The site on this MmcQ/YjbR family DNA-binding protein mixes charge with grease. Lysines and arginines lie among aromatic and aliphatic side chains, across strands and the loops between them, so a binder has to cover nonpolar surface without stranding charged groups. The binder here is a 120-residue nanobody. All structures and binding outcomes below come from computer prediction, and none has been measured in an experiment.

Target sequence: MPLNSDDARRIALALPGAFEKLAWGLPTFRVEGGKVFASLDDSDTVLGVKCPQEDRAELIAAEPEKFFLREGHDDRYPWLRVRLGALDDEQELAAILADSWRQAAPKRLVAEHPETGSM

Starting nanobody: QVQLQESGGGLVQAGGSLRLSCAASGSTFNIDDMGWYRQAPGKEREFVAGIIDDELTNYADSVKGRFTISRDNDTVYLQMNSLKPEDTAVYYCAARQINLVDLGKSTTYWGQGTQVTVSS

In silico complex, binder last:
Amino acid sequence: MPLNSDDARRIALALPGAFEKLAWGLPTFRVEGGKVFASLDDSDTVLGVKCPQEDRAELIAAEPEKFFLREGHDDRYPWLRVRLGALDDEQELAAILADSWRQAAPKRLVAEHPETGSM
Amino acid sequence: QVQLQESGGGLVQAGGSLRLSCAASGSTFNIDDMGWYRQAPGKEREFVAGIIDDELTNYADSVKGRFTISRDNDTVYLQMNSLKPEDTAVYYCAARQINLVDLGKSTTYWGQGTQVTVSS
């Protein structure tokens, strides 16, 4: 079954210290004491997550049906766009969100949860 | 108490460029979101561009590819290229400060606005 924004929200909010805050009327997911780690777009079908630029290029090249960047907007920032409807594995989505969370969370919180985002 | 000071507005011919700046001052601790809105005569204030922290950006469809938002600490910028007469509006800077009691809420601060006029 294709995944959707309800799946993304549920998984994101289960991460340590995670909370939702609307920006421009759209969902963003942030870590207490940390930074934003995920967002949903205005179509409610595209998830944004942190992803180092070199890893991003490899992911997009390998699976362009799942992953893309918004040229002209994301070029300078380490963000990846994920088409939720192209995902059908909750464990894959959870890994994507947890990896982003690890990049956004305060170091002591990451240390308290060493298996979150380690895959 | 956050004060926002906008600059860079003015009159420009269609196809031209302007760069808006907005500096936040005062108690700027925990400002996580900054952005730009605009209001044309007879219309409601509308979102133009926003940036969270210093890297997550979003744009209104009407400005995608032409406008670029950026942030350096408590100063936000809007580079406006390929301006059109329909971009004529008062542009407002906005900043949101995290509510330490309720993290899902924030106080929004607004600048006084800067006029952008694009002549044909």

Numbering runs sequentially along each chain and follows no antibody scheme. At the start, the nanobody's CDR1 meets target Lys21 and Arg30, CDR2 stretches from target Trp24 to Trp79, and Leu103 of CDR3 rests against target Phe19 and Glu32. Each design is made from, and compared with, the best one so far, called the parent.

## Design 1: G50L

G50L is predicted to bind far worse, and the change is dropped. Gly50, in CDR2, only grazes target Trp24. With leucine there, no reliable model of the complex emerges, so there are no new contacts to read. A plausible explanation is that the tryptophan needs the space that glycine leaves open.

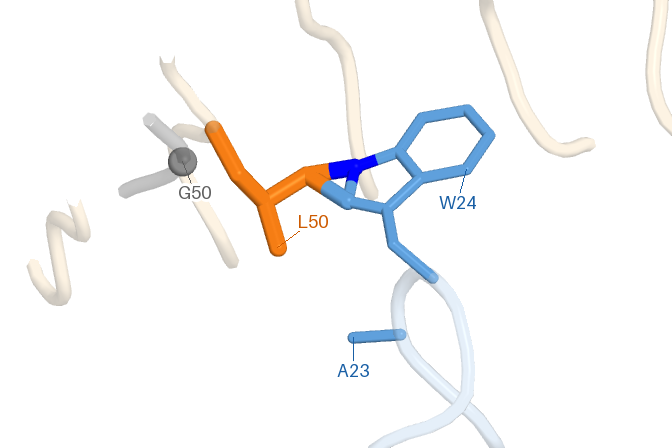
G50L beside target Ala23 and Trp24, with the old side chain in gray, the new one in orange and target residues in blue. These views use one predicted model apiece and draw its polar contacts as dashes; the discussion ignores those that don't recur across predictions.

## Design 2: R96G

R96G is computed to be favorable and becomes the parent. In CDR3, Arg96 hydrogen-bonds to the backbone of target Leu22, but it also holds a positive charge near target Lys21 and Arg30. Glycine makes no lasting contact. Binder Asp33 now pairs with Lys21, and target His73 trades its contact with binder Tyr59 for hydrogen bonds to the backbone of Glu55 and Thr57. Relief of charge repulsion probably outweighs the hydrogen bond given up.

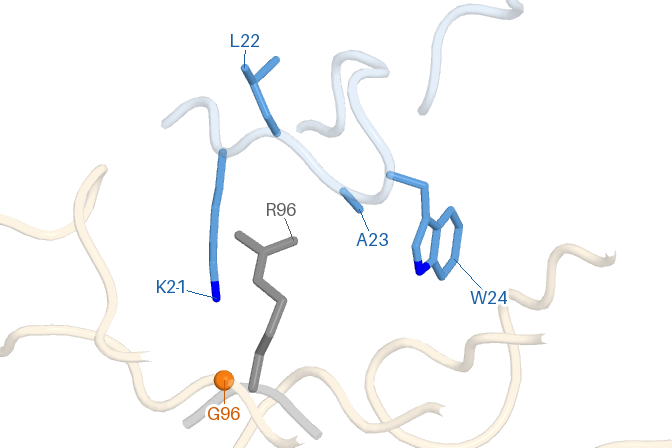
R96G with target Lys21, Leu22, Ala23 and Trp24.

## Design 3: N58V

N58V leaves predicted binding about the same, so the parent stays. Asn58 of CDR2 lies against target Trp24. Valine keeps that contact and adds Leu26, while framework Tyr37 gains a hydrogen bond to Trp24. However, the CDR2 backbone loses its bonds to target His73, and binder Ile52 leaves Arg30. Gains and losses appear to cancel.

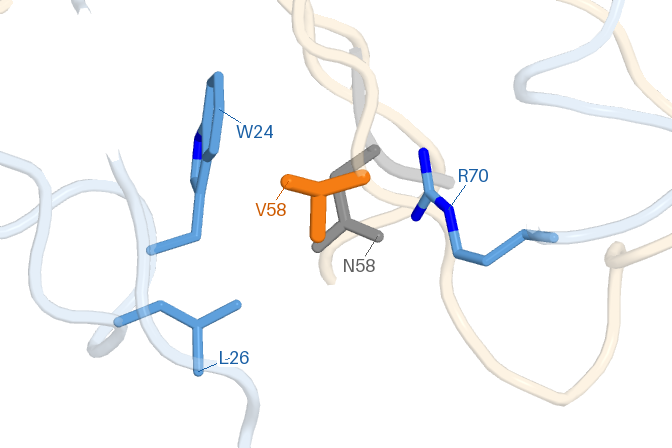
N58V with target Trp24, Leu26 and Arg70.

## Design 4: I52L

I52L is computed to be strongly unfavorable and is discarded. Ile52 sits in CDR2 against target Ala23, Trp24, Thr28, Arg30 and Val36, whereas the leucine version cannot be docked with any certainty. The side chains are isomers, so this surface seems to select for shape, with isoleucine's branch near the backbone fitting where leucine's more distant one does not.

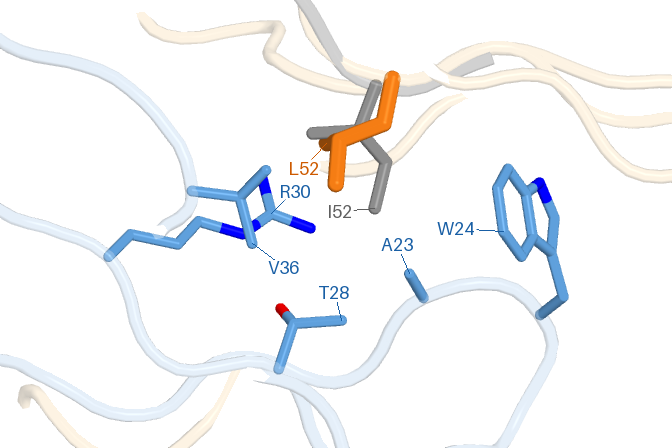
I52L among target Ala23, Trp24, Thr28, Arg30 and Val36.

## Design 5: N58K

With N58K, predicted binding is essentially unchanged, and asparagine is retained. Lysine still lies against target Trp24 and adds a salt bridge to target Asp42. The new ion pair may only repay the cost of shedding water and immobilizing a long, flexible side chain.

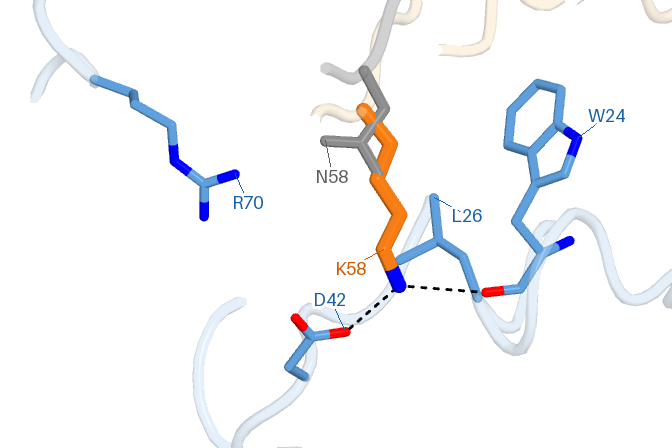
N58K with target Trp24, Leu26, Asp42 and Arg70.

## Design 6: D32L

The D32L design is predicted to bind much worse and goes no further. Asp32, in CDR1, forms salt bridges with target Lys21 and Arg30. The leucine version yields no trustworthy binding geometry, which suggests that the negative charge helps locate the nanobody on this basic strand surface.

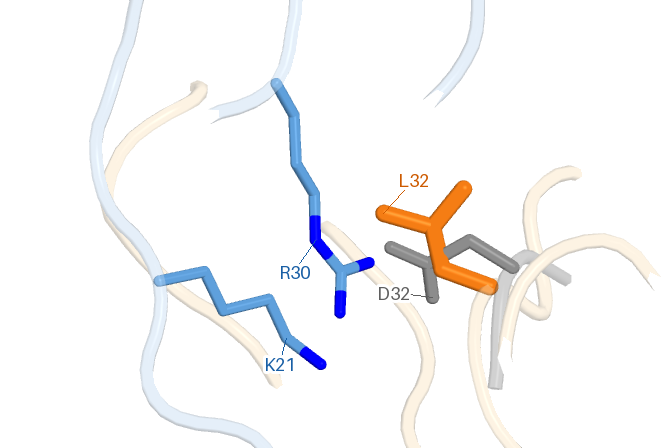
D32L facing target Lys21 and Arg30.

## Design 7: D54Y

D54Y is computed to be unfavorable, leaving the parent in place. Asp54 of CDR2 pairs with target Lys35, while tyrosine only brushes target Tyr77. Binder Glu55 also loses its hydrogen bond to Trp79, although Ile98 picks up contact with Lys21. The ring apparently finds too little surface to make up for the lost salt bridge.

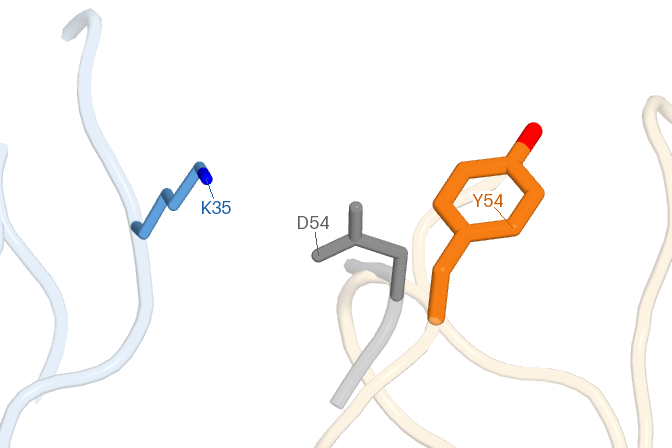
D54Y beside target Lys35.

## Design 8: L56D

L56D is predicted to bind worse and is not kept. In CDR2, Leu56 nestles against target Val36 and Trp79. Aspartate keeps Trp79, hydrogen-bonds to Ser39 and pairs with Arg70 and Arg81, but it gives up Val36 and comes close to the like charge of target Asp74. The CDR2 backbone bonds to His73 also disappear. The new polar contacts probably cannot pay for placing a carboxylate in a partly nonpolar spot, even on a basic target.

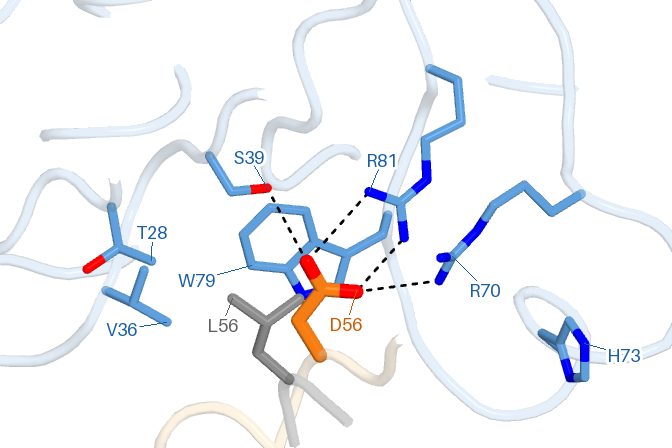
L56D among target Thr28, Val36, Ser39, Arg70, His73, Trp79 and Arg81.

## Design 9: D32I+V101E

Together, D32I+V101E are computed to be unfavorable, and neither is carried forward. Ile32 touches target Lys21 and Arg30 but cannot form aspartate's salt bridges. Arg30 also loses binder Asp33 and Ile52, pairing with Asp53 instead. Position 101, in CDR3, has no persistent target contact as valine or glutamate. The effects cannot be separated, though a penalty for losing Asp32's charge would agree with D32L.

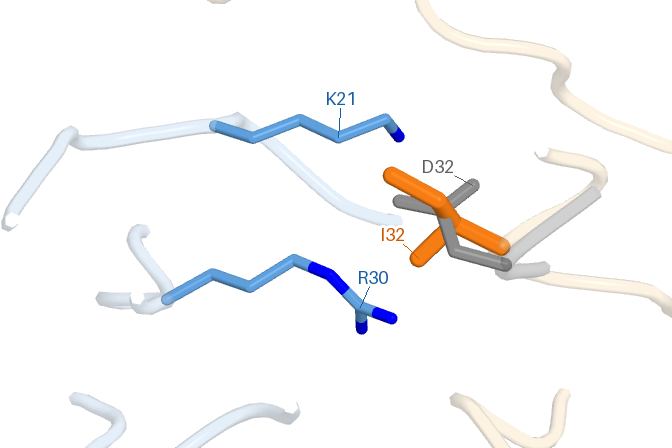
D32I beside target Lys21 and Arg30.

## Design 10: D33L

For D33L, the prediction is far worse binding, so aspartate stays. In the parent, this CDR1 residue pairs with target Lys21 and Arg30. Leucine instead leans on Trp24, and the nanobody shifts on the target. Binder Asp32 loses Lys21, and Ile52 loses Thr28 and Arg30, while new contacts form with target Trp24, Ser39 and Arg70. Asp33 therefore seems to hold its neighbors in register as well as supplying charge.

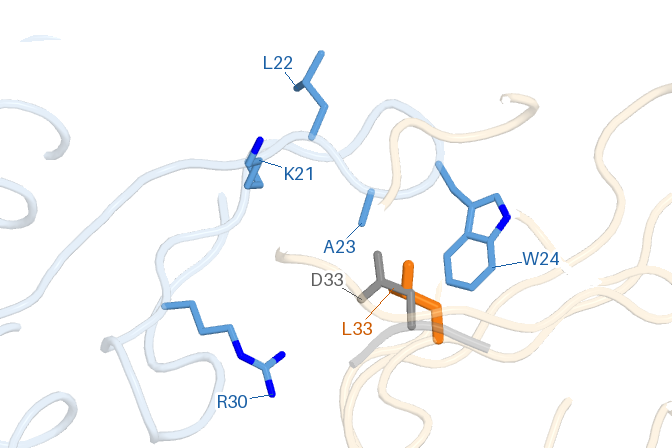
D33L with target Lys21, Leu22, Ala23, Trp24 and Arg30.

## Design 11: E55D+G96Q

The E55D+G96Q design is predicted to bind better and takes over as the parent. In CDR2, Asp55 preserves glutamate's salt bridge to target Lys50, its contact with Tyr77 and its backbone bond to His73. The hydrogen bond to Trp79 now comes from the binder's backbone, perhaps because the shorter acid lets the loop sit closer. Gln96 adds a hydrogen bond to target Lys21 without restoring arginine's positive charge. Either change, or both, could account for the gain.

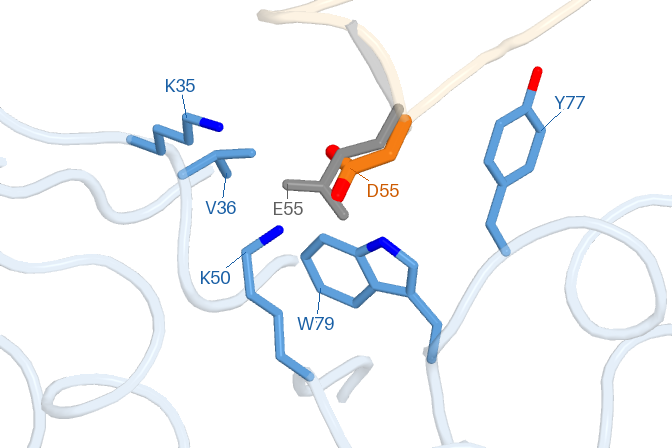
E55D with target Lys35, Val36, Lys50, Tyr77 and Trp79.

## Design 12: D55L

D55L is computed to be highly unfavorable and is set aside. Leucine lies against target Tyr77, Pro78 and Trp79, but aspartate's salt bridge to Lys50 and backbone bonds to His73 and Trp79 are gone. The backbone of binder Thr57 also lets go of target Arg70. Despite the rings around it, this position appears to depend on its polar network.

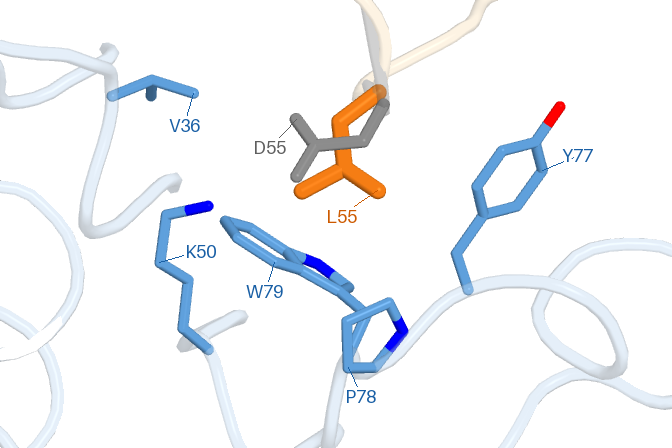
D55L among target Val36, Lys50, Tyr77, Pro78 and Trp79.

## Design 13: D53N

D53N makes no clear difference to predicted binding, and the parent is kept. At this CDR2 position, aspartate and asparagine both rest against target Lys35 and hydrogen-bond to the backbone of Val36. Binder Lys64 and Ile98 gain contacts with His73 and Lys21, respectively, to no evident benefit. Hydrogen bonding and size seem to matter here more than charge.

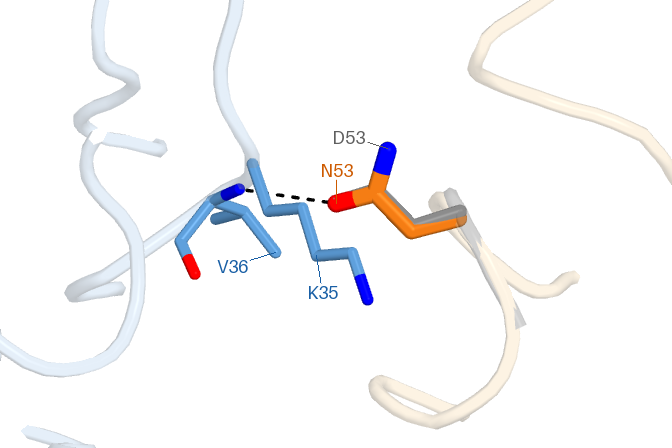
D53N beside target Lys35 and Val36.

## Design 14: N58Y

N58Y is predicted to bind better, making it the new parent. Where asparagine touches only target Trp24, tyrosine spreads over Ala23, Trp24 and Leu26. Binder Asp33 also closes in on Trp24, and Tyr37 hydrogen-bonds to it. Valine and lysine, tried in an earlier parent, contact the same tryptophan without a predicted gain. The ring's advantage may be that it covers more of this nonpolar patch with no contacts lost elsewhere.

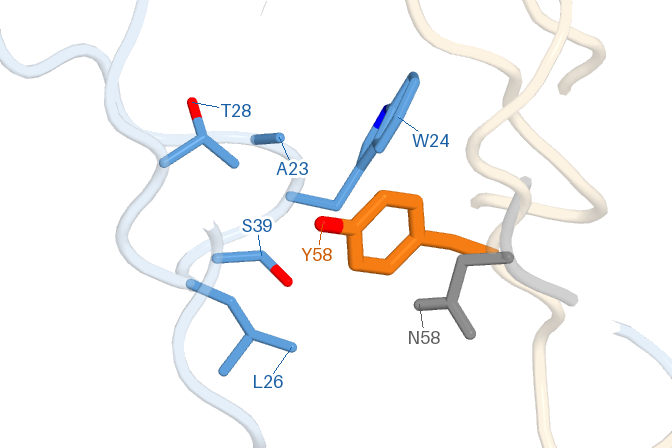
N58Y with target Ala23, Trp24, Leu26, Thr28 and Ser39.

## Design 15: L56V

L56V is computed to be unfavorable, and leucine remains. Valine still touches target Val36 and Trp79, but neighboring binder Asp55 loses both its backbone bond and its close contact with Trp79. Taken with L56D, this suggests that the position needs leucine's reach as well as its nonpolar character to keep the loop seated.

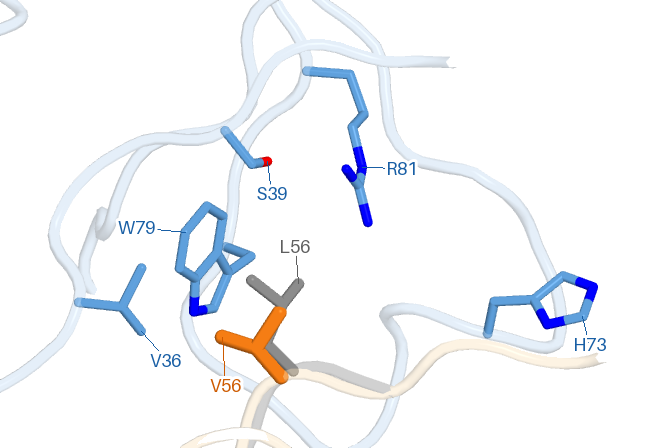
L56V among target Val36, Ser39, His73, Trp79 and Arg81.

## Design 16: D55E

D55E is predicted to bind worse and is not adopted. Glutamate retains target Lys50 and Tyr77 and can still hydrogen-bond to Trp79, but the backbone bonds to His73 and Trp79 are lost, while binder Tyr59 moves against His73. The extra methylene probably displaces the loop slightly. This reversal isolates position 55 and supports a contribution from aspartate in E55D+G96Q, while leaving the separate value of Gln96 unknown.

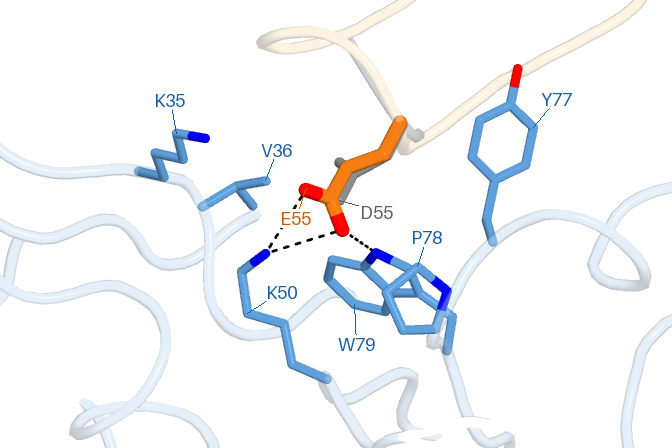
D55E with target Lys35, Val36, Lys50, Tyr77, Pro78 and Trp79.

## Design 17: Q97K

Q97K is computed to be roughly neutral, so the parent stands. Neither glutamine nor lysine at this CDR3 position stays in touch with the target. Binder Asp32 loses its salt bridge to Lys21, while Tyr59 and Ile98 gain contacts with target His73 and Phe19. These indirect shifts show no net effect.

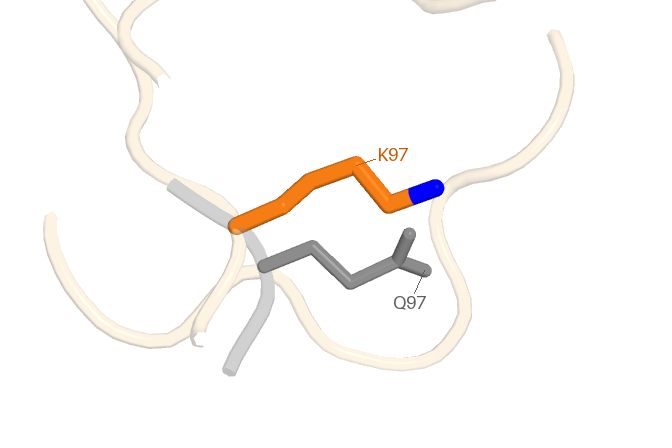
Q97K, with no target residue near enough to be drawn.

## What the target asks of a binder

The best design overall is design 14, which carries E55D+N58Y+R96Q relative to the start. It is predicted to bind far better than the starting nanobody, and its interface is modelled with confidence.

Final nanobody: QVQLQESGGGLVQAGGSLRLSCAASGSTFNIDDMGWYRQAPGKEREFVAGIIDDDLTYYADSVKGRFTISRDNDTVYLQMNSLKPEDTAVYYCAAQQINLVDLGKSTTYWGQGTQVTVSS

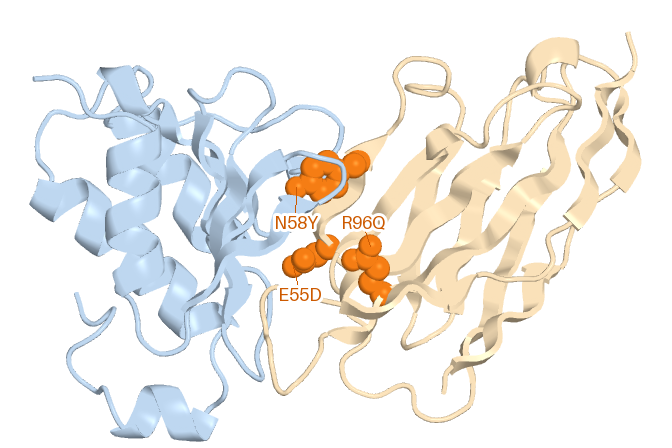
The whole final complex, with the target in pale blue, the binder in pale orange and side chains that differ from the start as orange spheres.

The predictions favor acids placed precisely against the target's basic residues. Binder Asp32 and Asp33 face Lys21 and Arg30, Asp54 can pair with Lys35, and Asp55 meets Lys50. At position 55, the short acid is preferred, apparently because it lets the backbone bond to target His73 and Trp79. Position 96, near Lys21 and Arg30, is best left uncharged, as glycine or glutamine.

On the nonpolar surfaces, the predictions favor specific shapes: binder Ile52 between target Trp24 and Val36, Leu56 against Val36 and Trp79, and Tyr58 across Ala23, Trp24 and Leu26. Gly50 appears to leave room for Trp24, which framework Tyr37 and Phe47 also contact. Those framework positions and Leu103 are untested, while position 53 tolerates asparagine and position 97 tolerates lysine.

The computed outcomes argue against bulk at position 50, arginine at 96, hydrophobic replacements for the acids at 32, 33, 54 and 55, and a charged or shorter side chain at 56. Even conservative swaps within CDR2 deserve caution, because this target appears to read the length and branching of a side chain as closely as its charge.